Fv replacements against the molybdopterin synthase sulfur carrier subunit

Target, the molybdopterin synthase sulfur carrier subunit: MIKVLFFAQIREIIGESSLELQAQGQSISELLRNLSQRNSRFALALQDKKVLCSVNKVLVDELYIIQDGDEVAFFPPVTGG

Starting Fv, numbered sequentially along each chain: VH: QVQLVQSGGGVVQPGRSLKLSCLASGYTYSVLSLNWVKQRPGRGLEWIGRIYYPKDEIHYNQDFKDRFTISRDKSKNTLYLQMNSLRPEDTAVYYCARFGLFSIDDWGQGTLVTVSS VL: DIQMTQSPSTLSASVGDRVTITCKASENIDDDLSWYQQKPGKAPKLLIYGADYLETGVPSRFSGSGSGTDFTLTISSLQPDDFATYYCGQHYTLPLTFGQGTKVEVK

Computed backbone of the complex, before any changes:
């Protein structure tokens, strides 16, 4: 079981802050594809190639293999902060 | 384990200068910036500026840019705040603060600066 | 600059009370809002990030809500350790700015 967090415009479009789901052993790219298939809001929010991803507060790329208990976050490029 | 260890404070006369230090160590999480934040006695928090790692840039709150300079020593992993032409209103605790990916998630212990005749 | 306005400035409460603190941004900041707790003589401590995500090690009686301009920190059942000053802070745009603080004190 993993937790998936959404931020900013991604959260706003999806309409949810977070999800819990089974994704152990999937790559981030596989997770993105599966999330995008949930409904049109997910597809719209996650279609941008500029969406960034972290696992346990560490930036990762789409090849990272998800582990049980991971906290995965999707967020847009930061302009402040 | 992230740690920010500050030093360099003290009591100084108006018009003098002081250089504050912040040693950063032990990071396993991603970091976007190290920041300086001012807190006058009994008052809120005021952002001074930062070193922003993705572009290796220094950014300032315009209220401080004329007298305060931020720099770093990469070999010592140390952030500095050079404070010039100090005034009584500069009396405050100065915090070094780490911005991770989503928030300021770690603060140094604070350094007291007192500007008094 | 984005101004952050907290309400109330001071709040008197008893152990067990539900405490609600609000923070209003002068313009949209999405969910780029954090909540901090500070006790006298100590550095601030992160409680909530992304408007409603609980930082590791923070008790579950703390929760956050809101987006855009209006945000709320709630303590569901106030504990003795929760008497402190609370700040919101935005990182949507520079300069980073903070609310003026809310002191939660014993009734």
């Amino acid at each position: 079981m993993i937790k998936v967090l959404f931020f900013a415009q991604i959260r706003e479009i999806i309409g949810e802050s977070s999800l819990e789901l089974q994704a152990q052993g999937q790559s981030i790219s596989e997770l993105l594809r599966n999330l995008s298939q949930r409904n049109s809001r997910f597809a719209l929010a996650l279609q941008d190639k500029k969406v960034l991803c972290s696992v346990n507060k560490v930036l990762v790329d789409e090849l990272y293999i998800i582990q049980d208990g991971d906290e995965v976050a999707f967020f847009p490029p930061v302009t402040g902060g | 384990q992230v740690q920010l260890v500050q030093s360099g404070g003290g009591v100084v006369q108006p018009g003098r200068s002081l250089k504050l230090s912040c040693l950063a160590s032990g990071y396993t999480y991603s970091v976007l910036s190290l920041n300086w934040v001012k807190q006058r006695p009994g008052r809120g928090l005021e952002w001074i500026g930062r070193i922003y790692y993705p572009k290796d840039e220094i950014h300032y709150n315009q209220d401080f840019k004329d007298r305060f300079t931020i720099s770093r020593d990469k070999s010592k992993n140390t952030l500095y705040l050079q404070m010039n032409s100090l005034r009584p209103e500069d009396t405050a605790v100065y915090y070094c603060a780490r911005f991770g990916l989503f928030s300021i998630d770690d603060w140094g212990q604070g350094t007291l600066v007192t500007v008094s005749s | 600059d984005i101004q952050m306005t907290q309400s109330p400035s001071t709040l008197s409460a008893s152990v067990g009370d539900r405490v609600t603190i609000t923070c209003k941004a002068s313009e949209n900041i999405d969910d780029d809002l954090s909540w901090y707790q500070q006790k006298p003589g100590k550095a601030p401590k992160l409680l909530i990030y992304g408007a409603d995500y609980l930082e590791t090690g923070v008790p579950s009686r703390f929760s956050g809500s809101g987006s855009g301009t209006d945000f709320t920190l709630t303590i569901s059942s106030l504990q003795p350790d929760d008497f402190a000053t609370y700040y919101c802070g935005q990182h949507y745009t520079l300069p980073l700015t903070f609310g003026q603080g809310t002191k939660v004190e014993v009734k």

Every structure and binding outcome here is a computed prediction, not a measurement.

Mutant 1. The binder with light-chain Y49L is predicted to bind far less avidly than the starting design, our first incumbent. This framework tyrosine rests against target F7, and with leucine there the model finds no dependable pose. Leucine is hydrophobic but shorter, and lacks both ring and hydroxyl, so hydrophobicity alone seems insufficient here. The tyrosine stays.

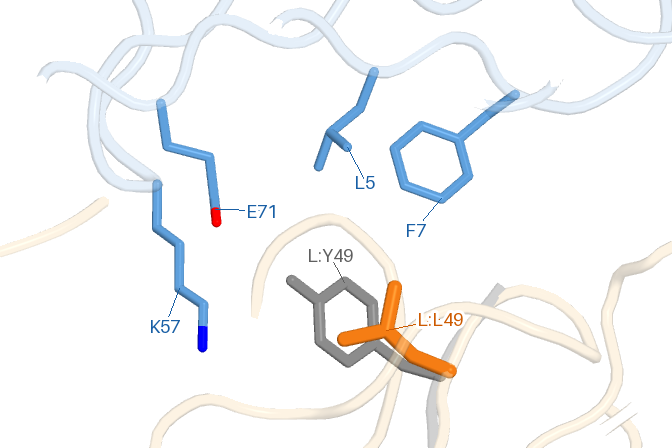
Light-chain Y49L beside target L5, F7, K57 and E71, with the old side chain gray, the new one orange and target residues blue. Here and below, any dashes link polar atoms that lie close in one sampled model; the discussion ignores those that don't recur across predictions.

Mutant 2. If the binder is edited by heavy-chain Y29E, it is expected to bind about as strongly. In CDR-H1, both tyrosine and glutamate lie against target K57. An acid could pair with that lysine, but no salt bridge appears, and the ring seems dispensable. The incumbent is unchanged.

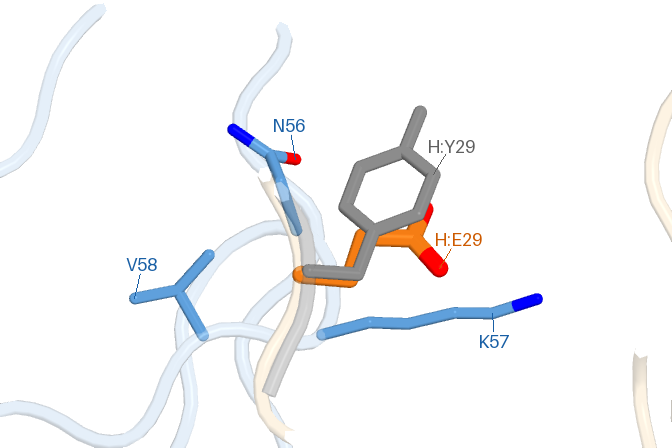
Heavy-chain Y29E near target N56, K57 and V58.

Mutant 3. With heavy-chain L32W in place, the binder roughly matches the incumbent in predicted binding. The CDR-H1 leucine touches target V78, whereas the larger tryptophan meets target L52 and L59. One hydrophobic contact apparently substitutes for another, and the replacement is not kept.

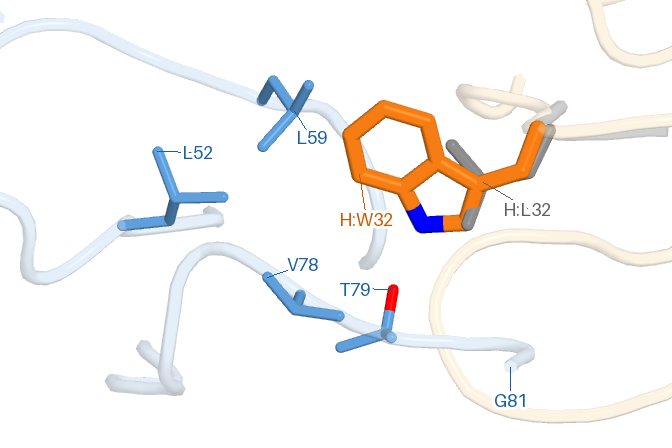
Heavy-chain L32W among target L52, L59, V78, T79 and G81.

Mutant 4. The binder with heavy-chain T28V and light-chain Y53W should, by the model, bind far less avidly than the incumbent. Heavy-chain T28 only grazes target V58. Light-chain Y53, in CDR-L2, nestles among target L5, F7, R11 and S17, hydrogen bonding to R11 and to the backbone of F6 and S17. The mutant has no reliable placement. Tryptophan may be too bulky for this site, though the valine could also contribute. Both are dropped.

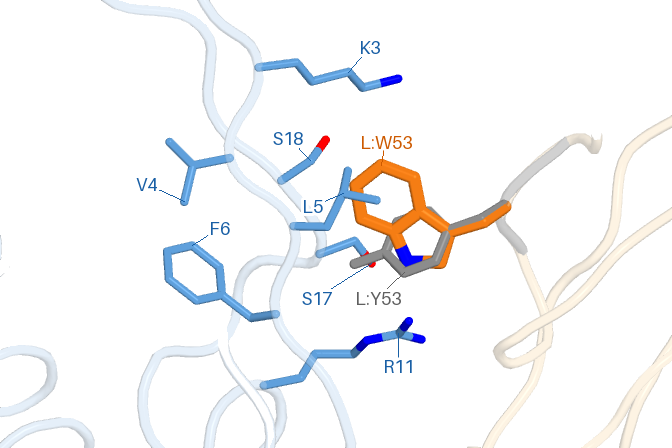
Light-chain Y53W, laid onto the earlier design's pose, near target L5, F6, R11 and S17.

Mutant 5. If the binder is edited by light-chain Y53E alone, it is predicted to bind much less strongly. The tyrosine's contacts give way to an uncertain pose. Although target R11 offers a positive charge, glutamate removes the ring and puts a carboxylate beside nonpolar L5 and F7, which is probably costly. The incumbent stands.

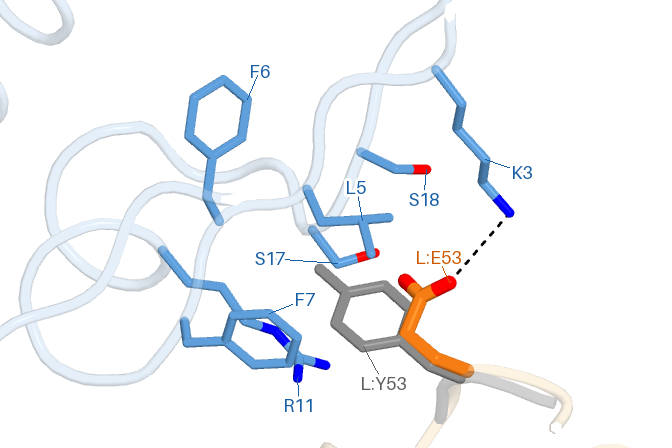
Light-chain Y53E near target L5, F6, F7, R11 and S17.

Mutant 6. With heavy-chain Y52L and F102L in place, the modelled binder falls far below the incumbent. Y52, in CDR-H2, just brushes target V78, while F102, in CDR-H3, covers target F7, A73 and F75, a hydrophobic patch on the strands. The mutant cannot be placed with any certainty. Loss of the F102 ring is the likelier cause, but the pair does not separate the two effects. Neither is kept.

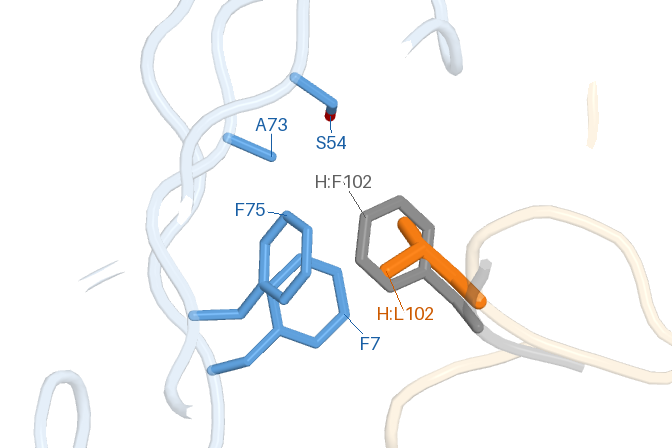
Heavy-chain F102L, laid onto the earlier design's pose, near target F7, S54, A73 and F75.

Mutant 7. The binder with heavy-chain L101N is expected to bind far less avidly than the incumbent. This CDR-H3 leucine lies against target K57 and L59, and asparagine yields no trustworthy complex. The two residues are similar in size, which suggests that the position needs a nonpolar surface to meet the target's leucine and the hydrocarbon stem of its lysine. L101 stays.

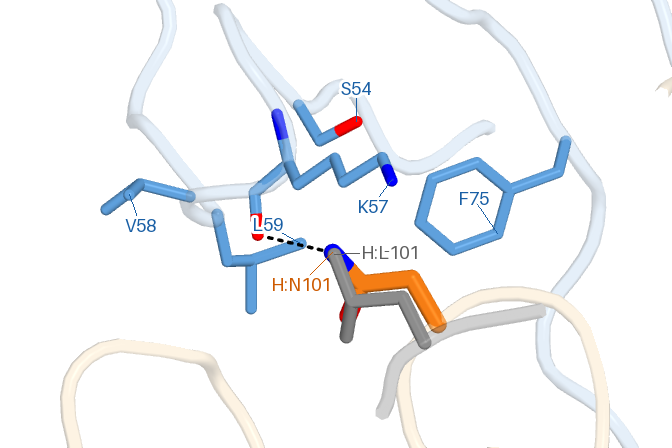
Heavy-chain L101N near target S54, K57, V58, L59 and F75.

Mutant 8. If the binder is edited by light-chain Y53F, it is predicted to bind more strongly. Phenylalanine keeps the contacts with target L5, F7, R11 and S17 and gives up the tyrosine's hydrogen bonds. Those bonds may not repay the cost of taking a hydroxyl out of water. Together with the glutamate and tryptophan results, this points to a site suited to a single nonpolar ring. This mutant becomes the incumbent.

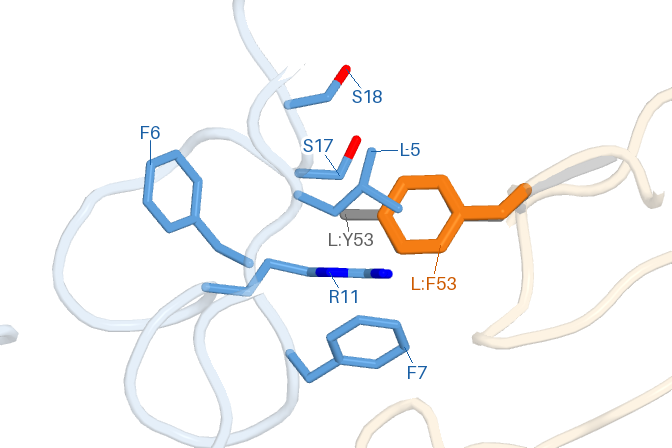
Light-chain Y53F among target L5, F6, F7, R11 and S17.

Mutant 9. With heavy-chain Y29R and R50K in place, the binder outperforms the incumbent in predicted binding. R29 lies against target K57 as the tyrosine did, despite the like charge. K50, in CDR-H2, keeps the arginine's hydrogen bonds to the backbone of target G80 and G81 and also presses against G81, the C-terminal residue. Heavy-chain L32 and Y52 now touch G81, and heavy-chain S33 hydrogen bonds to its backbone.

The light chain meanwhile loses its Y49 hydrogen bond to target E71, its E55 salt bridge to target K57 and its H91 backbone bond to target G81. The slimmer lysine may let the target's tail settle against the heavy chain, but neither replacement is tested alone. Both are carried forward.

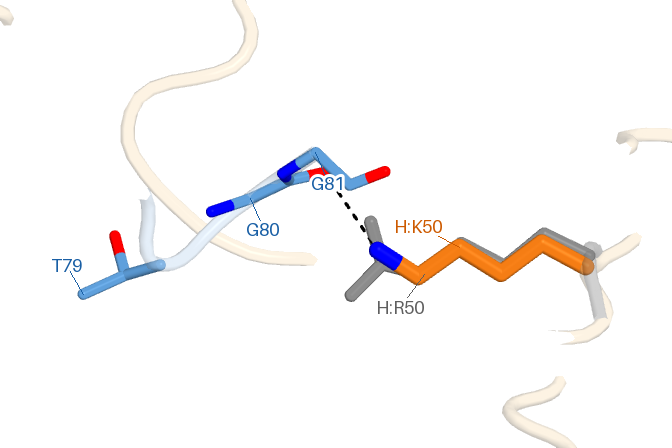
Heavy-chain R50K beside target T79, G80 and G81.

Mutant 10. The binder with heavy-chain K50R and light-chain D31E is predicted to bind far less avidly than the incumbent. Arginine still hydrogen bonds to target G80 and G81, but the close fit of G81 against heavy-chain positions 50 and 52 is lost, as is its bond to heavy-chain S33. In CDR-L1, D31 touches target F7 and R11, hydrogen bonds to the A8 backbone and forms a salt bridge with R11. Glutamate merely touches R11, so its extra methylene seems to misplace the charge. Either change could be responsible, and both are dropped.

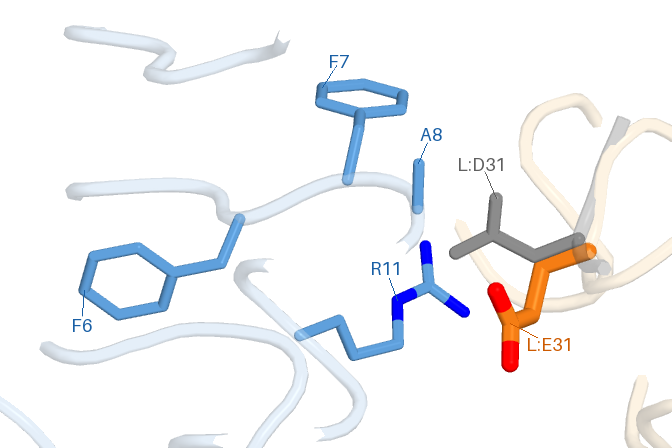
Light-chain D31E near target F6, F7, A8 and R11.

Mutant 11. If the binder is edited by light-chain D30S and H91G, it is expected to bind more strongly. D30, in CDR-L1, only skims target A8, and in the starting design it sits near the like-charged target E12. Serine removes the charge and hydrogen bonds to E12. In CDR-L3, H91 has a backbone hydrogen bond with target G80, whereas glycine makes only faint contact with G80 and G81. The serine offers the clearer explanation, though glycine may give the tail room, and the credit cannot be divided. This mutant is the new incumbent.

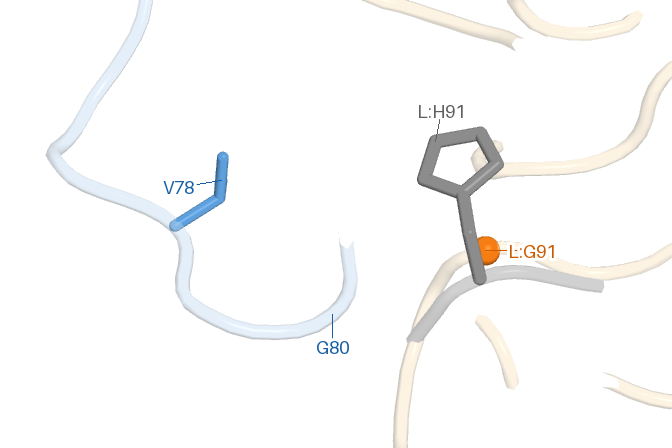
Light-chain H91G near target V78 and G80.

Mutant 12. With heavy-chain S33V and light-chain L94I in place, the modelled binder badly underperforms the incumbent. Heavy-chain S33 hydrogen bonds to the backbone of target G81, and light-chain L94, in CDR-L3, leans on target G80. No convincing pose remains for the mutant. Valine has no hydroxyl, and both new residues branch close to the backbone, so either may disturb the space around the tail. Neither is kept.

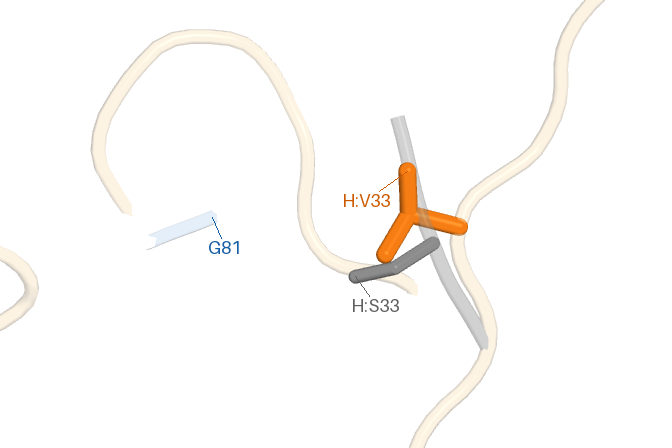
Heavy-chain S33V, laid onto the earlier design's pose, beside target G81.

Mutant 13. The binder with heavy-chain R29S and light-chain F53L should, by the model, bind less avidly than the incumbent. Serine still touches target K57, without the like charge. Light-chain E55 regains its salt bridge to K57, while light-chain Y49 loses a hydrogen bond to it. Leucine at light-chain 53 reaches target L5 and F7 but no longer R11 or S17. Since heavy-chain 29 accepts glutamate, the missing ring is the more plausible cause, though it is not isolated. The incumbent stands.

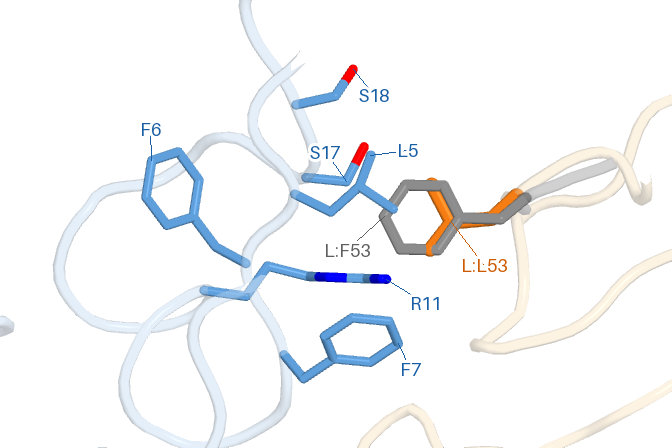
Light-chain F53L near target L5, F6, F7, R11 and S17.

Mutant 14. If the binder is edited by light-chain D31M and A51Y, it is predicted to bind much less strongly. Methionine touches target F7, A8 and R11 but cannot supply the aspartate's salt bridge or its bond to the A8 backbone. In CDR-L2, A51 hardly reaches target R11, while tyrosine lies against it and hydrogen bonds to it. Elsewhere in the light chain, E55 pairs with target K57, D52 loses its bond to target S17, and L94 leaves target G80. The added contacts apparently do not make up for those lost, and both replacements are dropped.

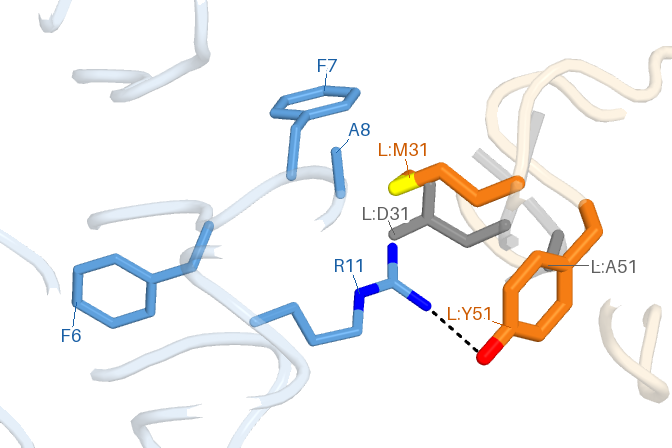
Light-chain D31M and A51Y near target F6, F7, A8 and R11.

Mutant 15. With heavy-chain K50A in place, the binder falls far short of the incumbent in predicted binding. The lysine hydrogen bonds to the backbone of target T79, G80 and G81, whereas alanine makes no lasting contact. Heavy-chain L32, S33 and Y52 also lose hold of G81. A light-chain G91 backbone bond to G81 and the light-chain E55 salt bridge to target K57 appear but do not compensate. This single replacement suggests that the lysine anchors the tail, and K50 stays.

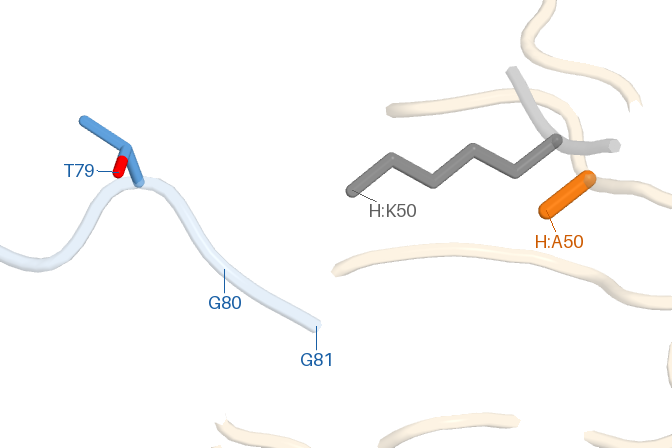
Heavy-chain K50A beside target T79, G80 and G81.

Mutant 16. The binder with heavy-chain L32I is expected to bind about as avidly as the incumbent. Both isomers touch target G81, although heavy-chain Y52 loses its contact with that glycine. As with tryptophan earlier, position 32 seems tolerant of different hydrophobic shapes. The incumbent is unchanged.

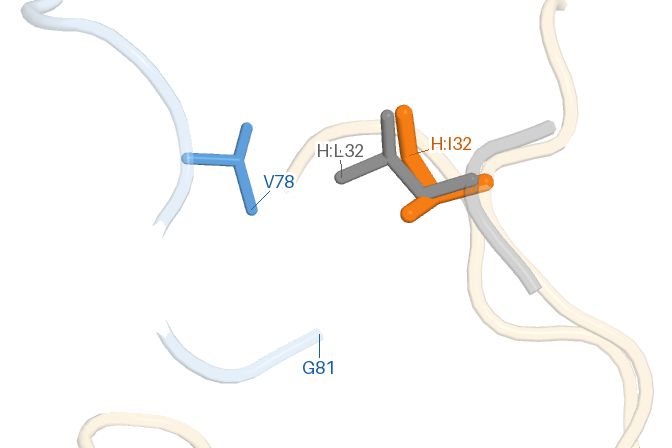
Heavy-chain L32I near target V78 and G81.

Mutant 17. If the binder is edited by light-chain D31A and L96Q, it is predicted to bind less strongly. Alanine still touches target R11 but forfeits the salt bridge and the bond to the target A8 backbone. At position 96 in CDR-L3, leucine and glutamine both just graze target G80, while light-chain L94 loses contact with it. Every mutant lacking light-chain D31 fares worse, which suggests the aspartate matters, although each carries a second replacement. Neither change is kept.

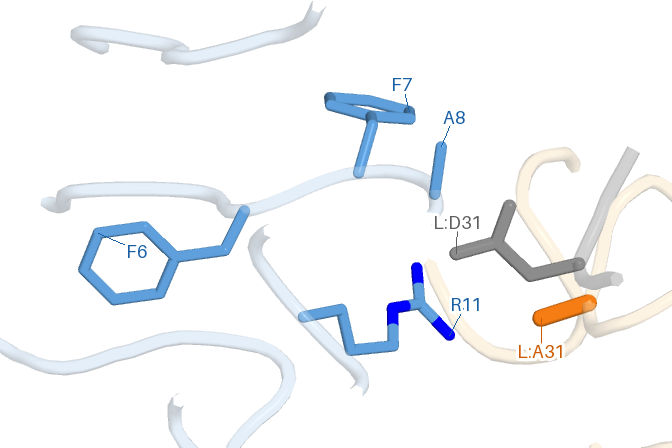
Light-chain D31A near target F6, F7, A8 and R11.

Mutant 18. With heavy-chain F102L and light-chain Y49R in place, the modelled binder greatly underperforms the incumbent. Heavy-chain F102 covers target F7, A73 and F75, and light-chain Y49 touches target F7 and K57 and hydrogen bonds to K57. The model settles on no reliable complex for the mutant. Two rings leave F7 at once, and arginine would bring a positive charge near K57, so either replacement could explain the result. Both are dropped.

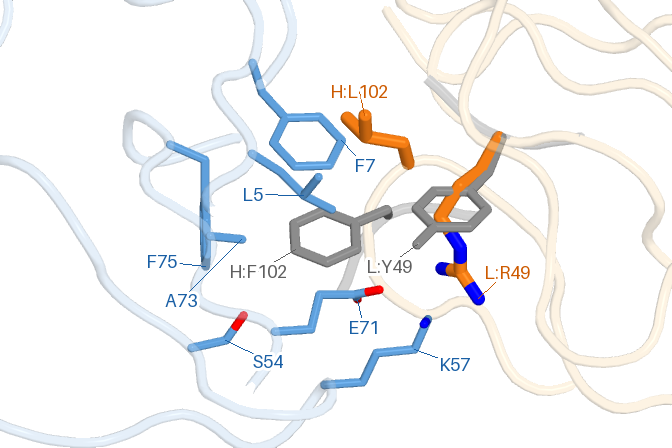
Heavy-chain F102L and light-chain Y49R, laid onto the earlier design's pose, near target F7, K57, A73 and F75.

The best design overall is mutant 11, carrying heavy-chain Y29R and R50K and light-chain D30S, Y53F and H91G. It is predicted to bind far better than the starting design, with a well-defined modelled interface.

Final Fv: VH: QVQLVQSGGGVVQPGRSLKLSCLASGYTRSVLSLNWVKQRPGRGLEWIGKIYYPKDEIHYNQDFKDRFTISRDKSKNTLYLQMNSLRPEDTAVYYCARFGLFSIDDWGQGTLVTVSS VL: DIQMTQSPSTLSASVGDRVTITCKASENISDDLSWYQQKPGKAPKLLIYGADFLETGVPSRFSGSGSGTDFTLTISSLQPDDFATYYCGQGYTLPLTFGQGTKVEVK

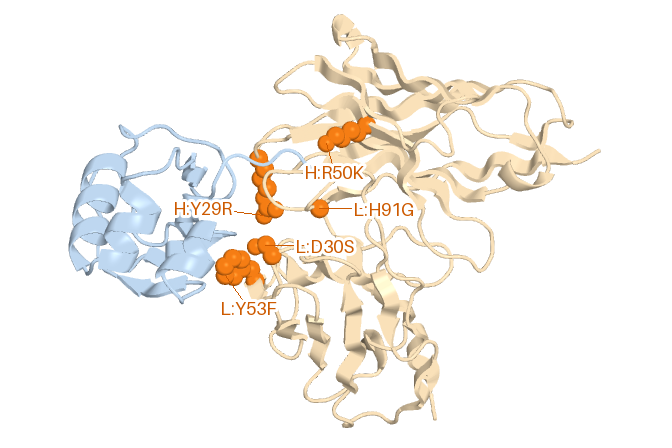
The whole final complex, with the target pale blue, the binder pale orange and side chains that differ from the start as orange spheres.

Against this target, the predictions favor aromatic rings around the hydrophobic strand surface of L5, F7, A73 and F75: phenylalanine at light-chain 53, tyrosine at light-chain 49 and probably phenylalanine at heavy-chain 102. Heavy-chain 101 does better with leucine than with a polar amide beside target K57, where heavy-chain S30 also hydrogen bonds to the target backbone. Around target R11 and E12, the favored arrangement has light-chain D31 and D52 pairing with the arginine and a neutral light-chain S30 facing the glutamate.

For the target's T79 to G81 tail, the predictions favor lysine at heavy-chain 50, accompanied in the best design by heavy-chain S33 and light-chain G91 and L94. Heavy-chain 29 and 32 appear permissive. The clearest things to avoid are leucine at light-chain 49, an acid at light-chain 53, asparagine at heavy-chain 101 and alanine at heavy-chain 50. Paired replacements also caution against tryptophan or leucine at light-chain 53, losing light-chain D31 or the heavy-chain F102 ring, and placing beta-branched residues at heavy-chain 33 and light-chain 94.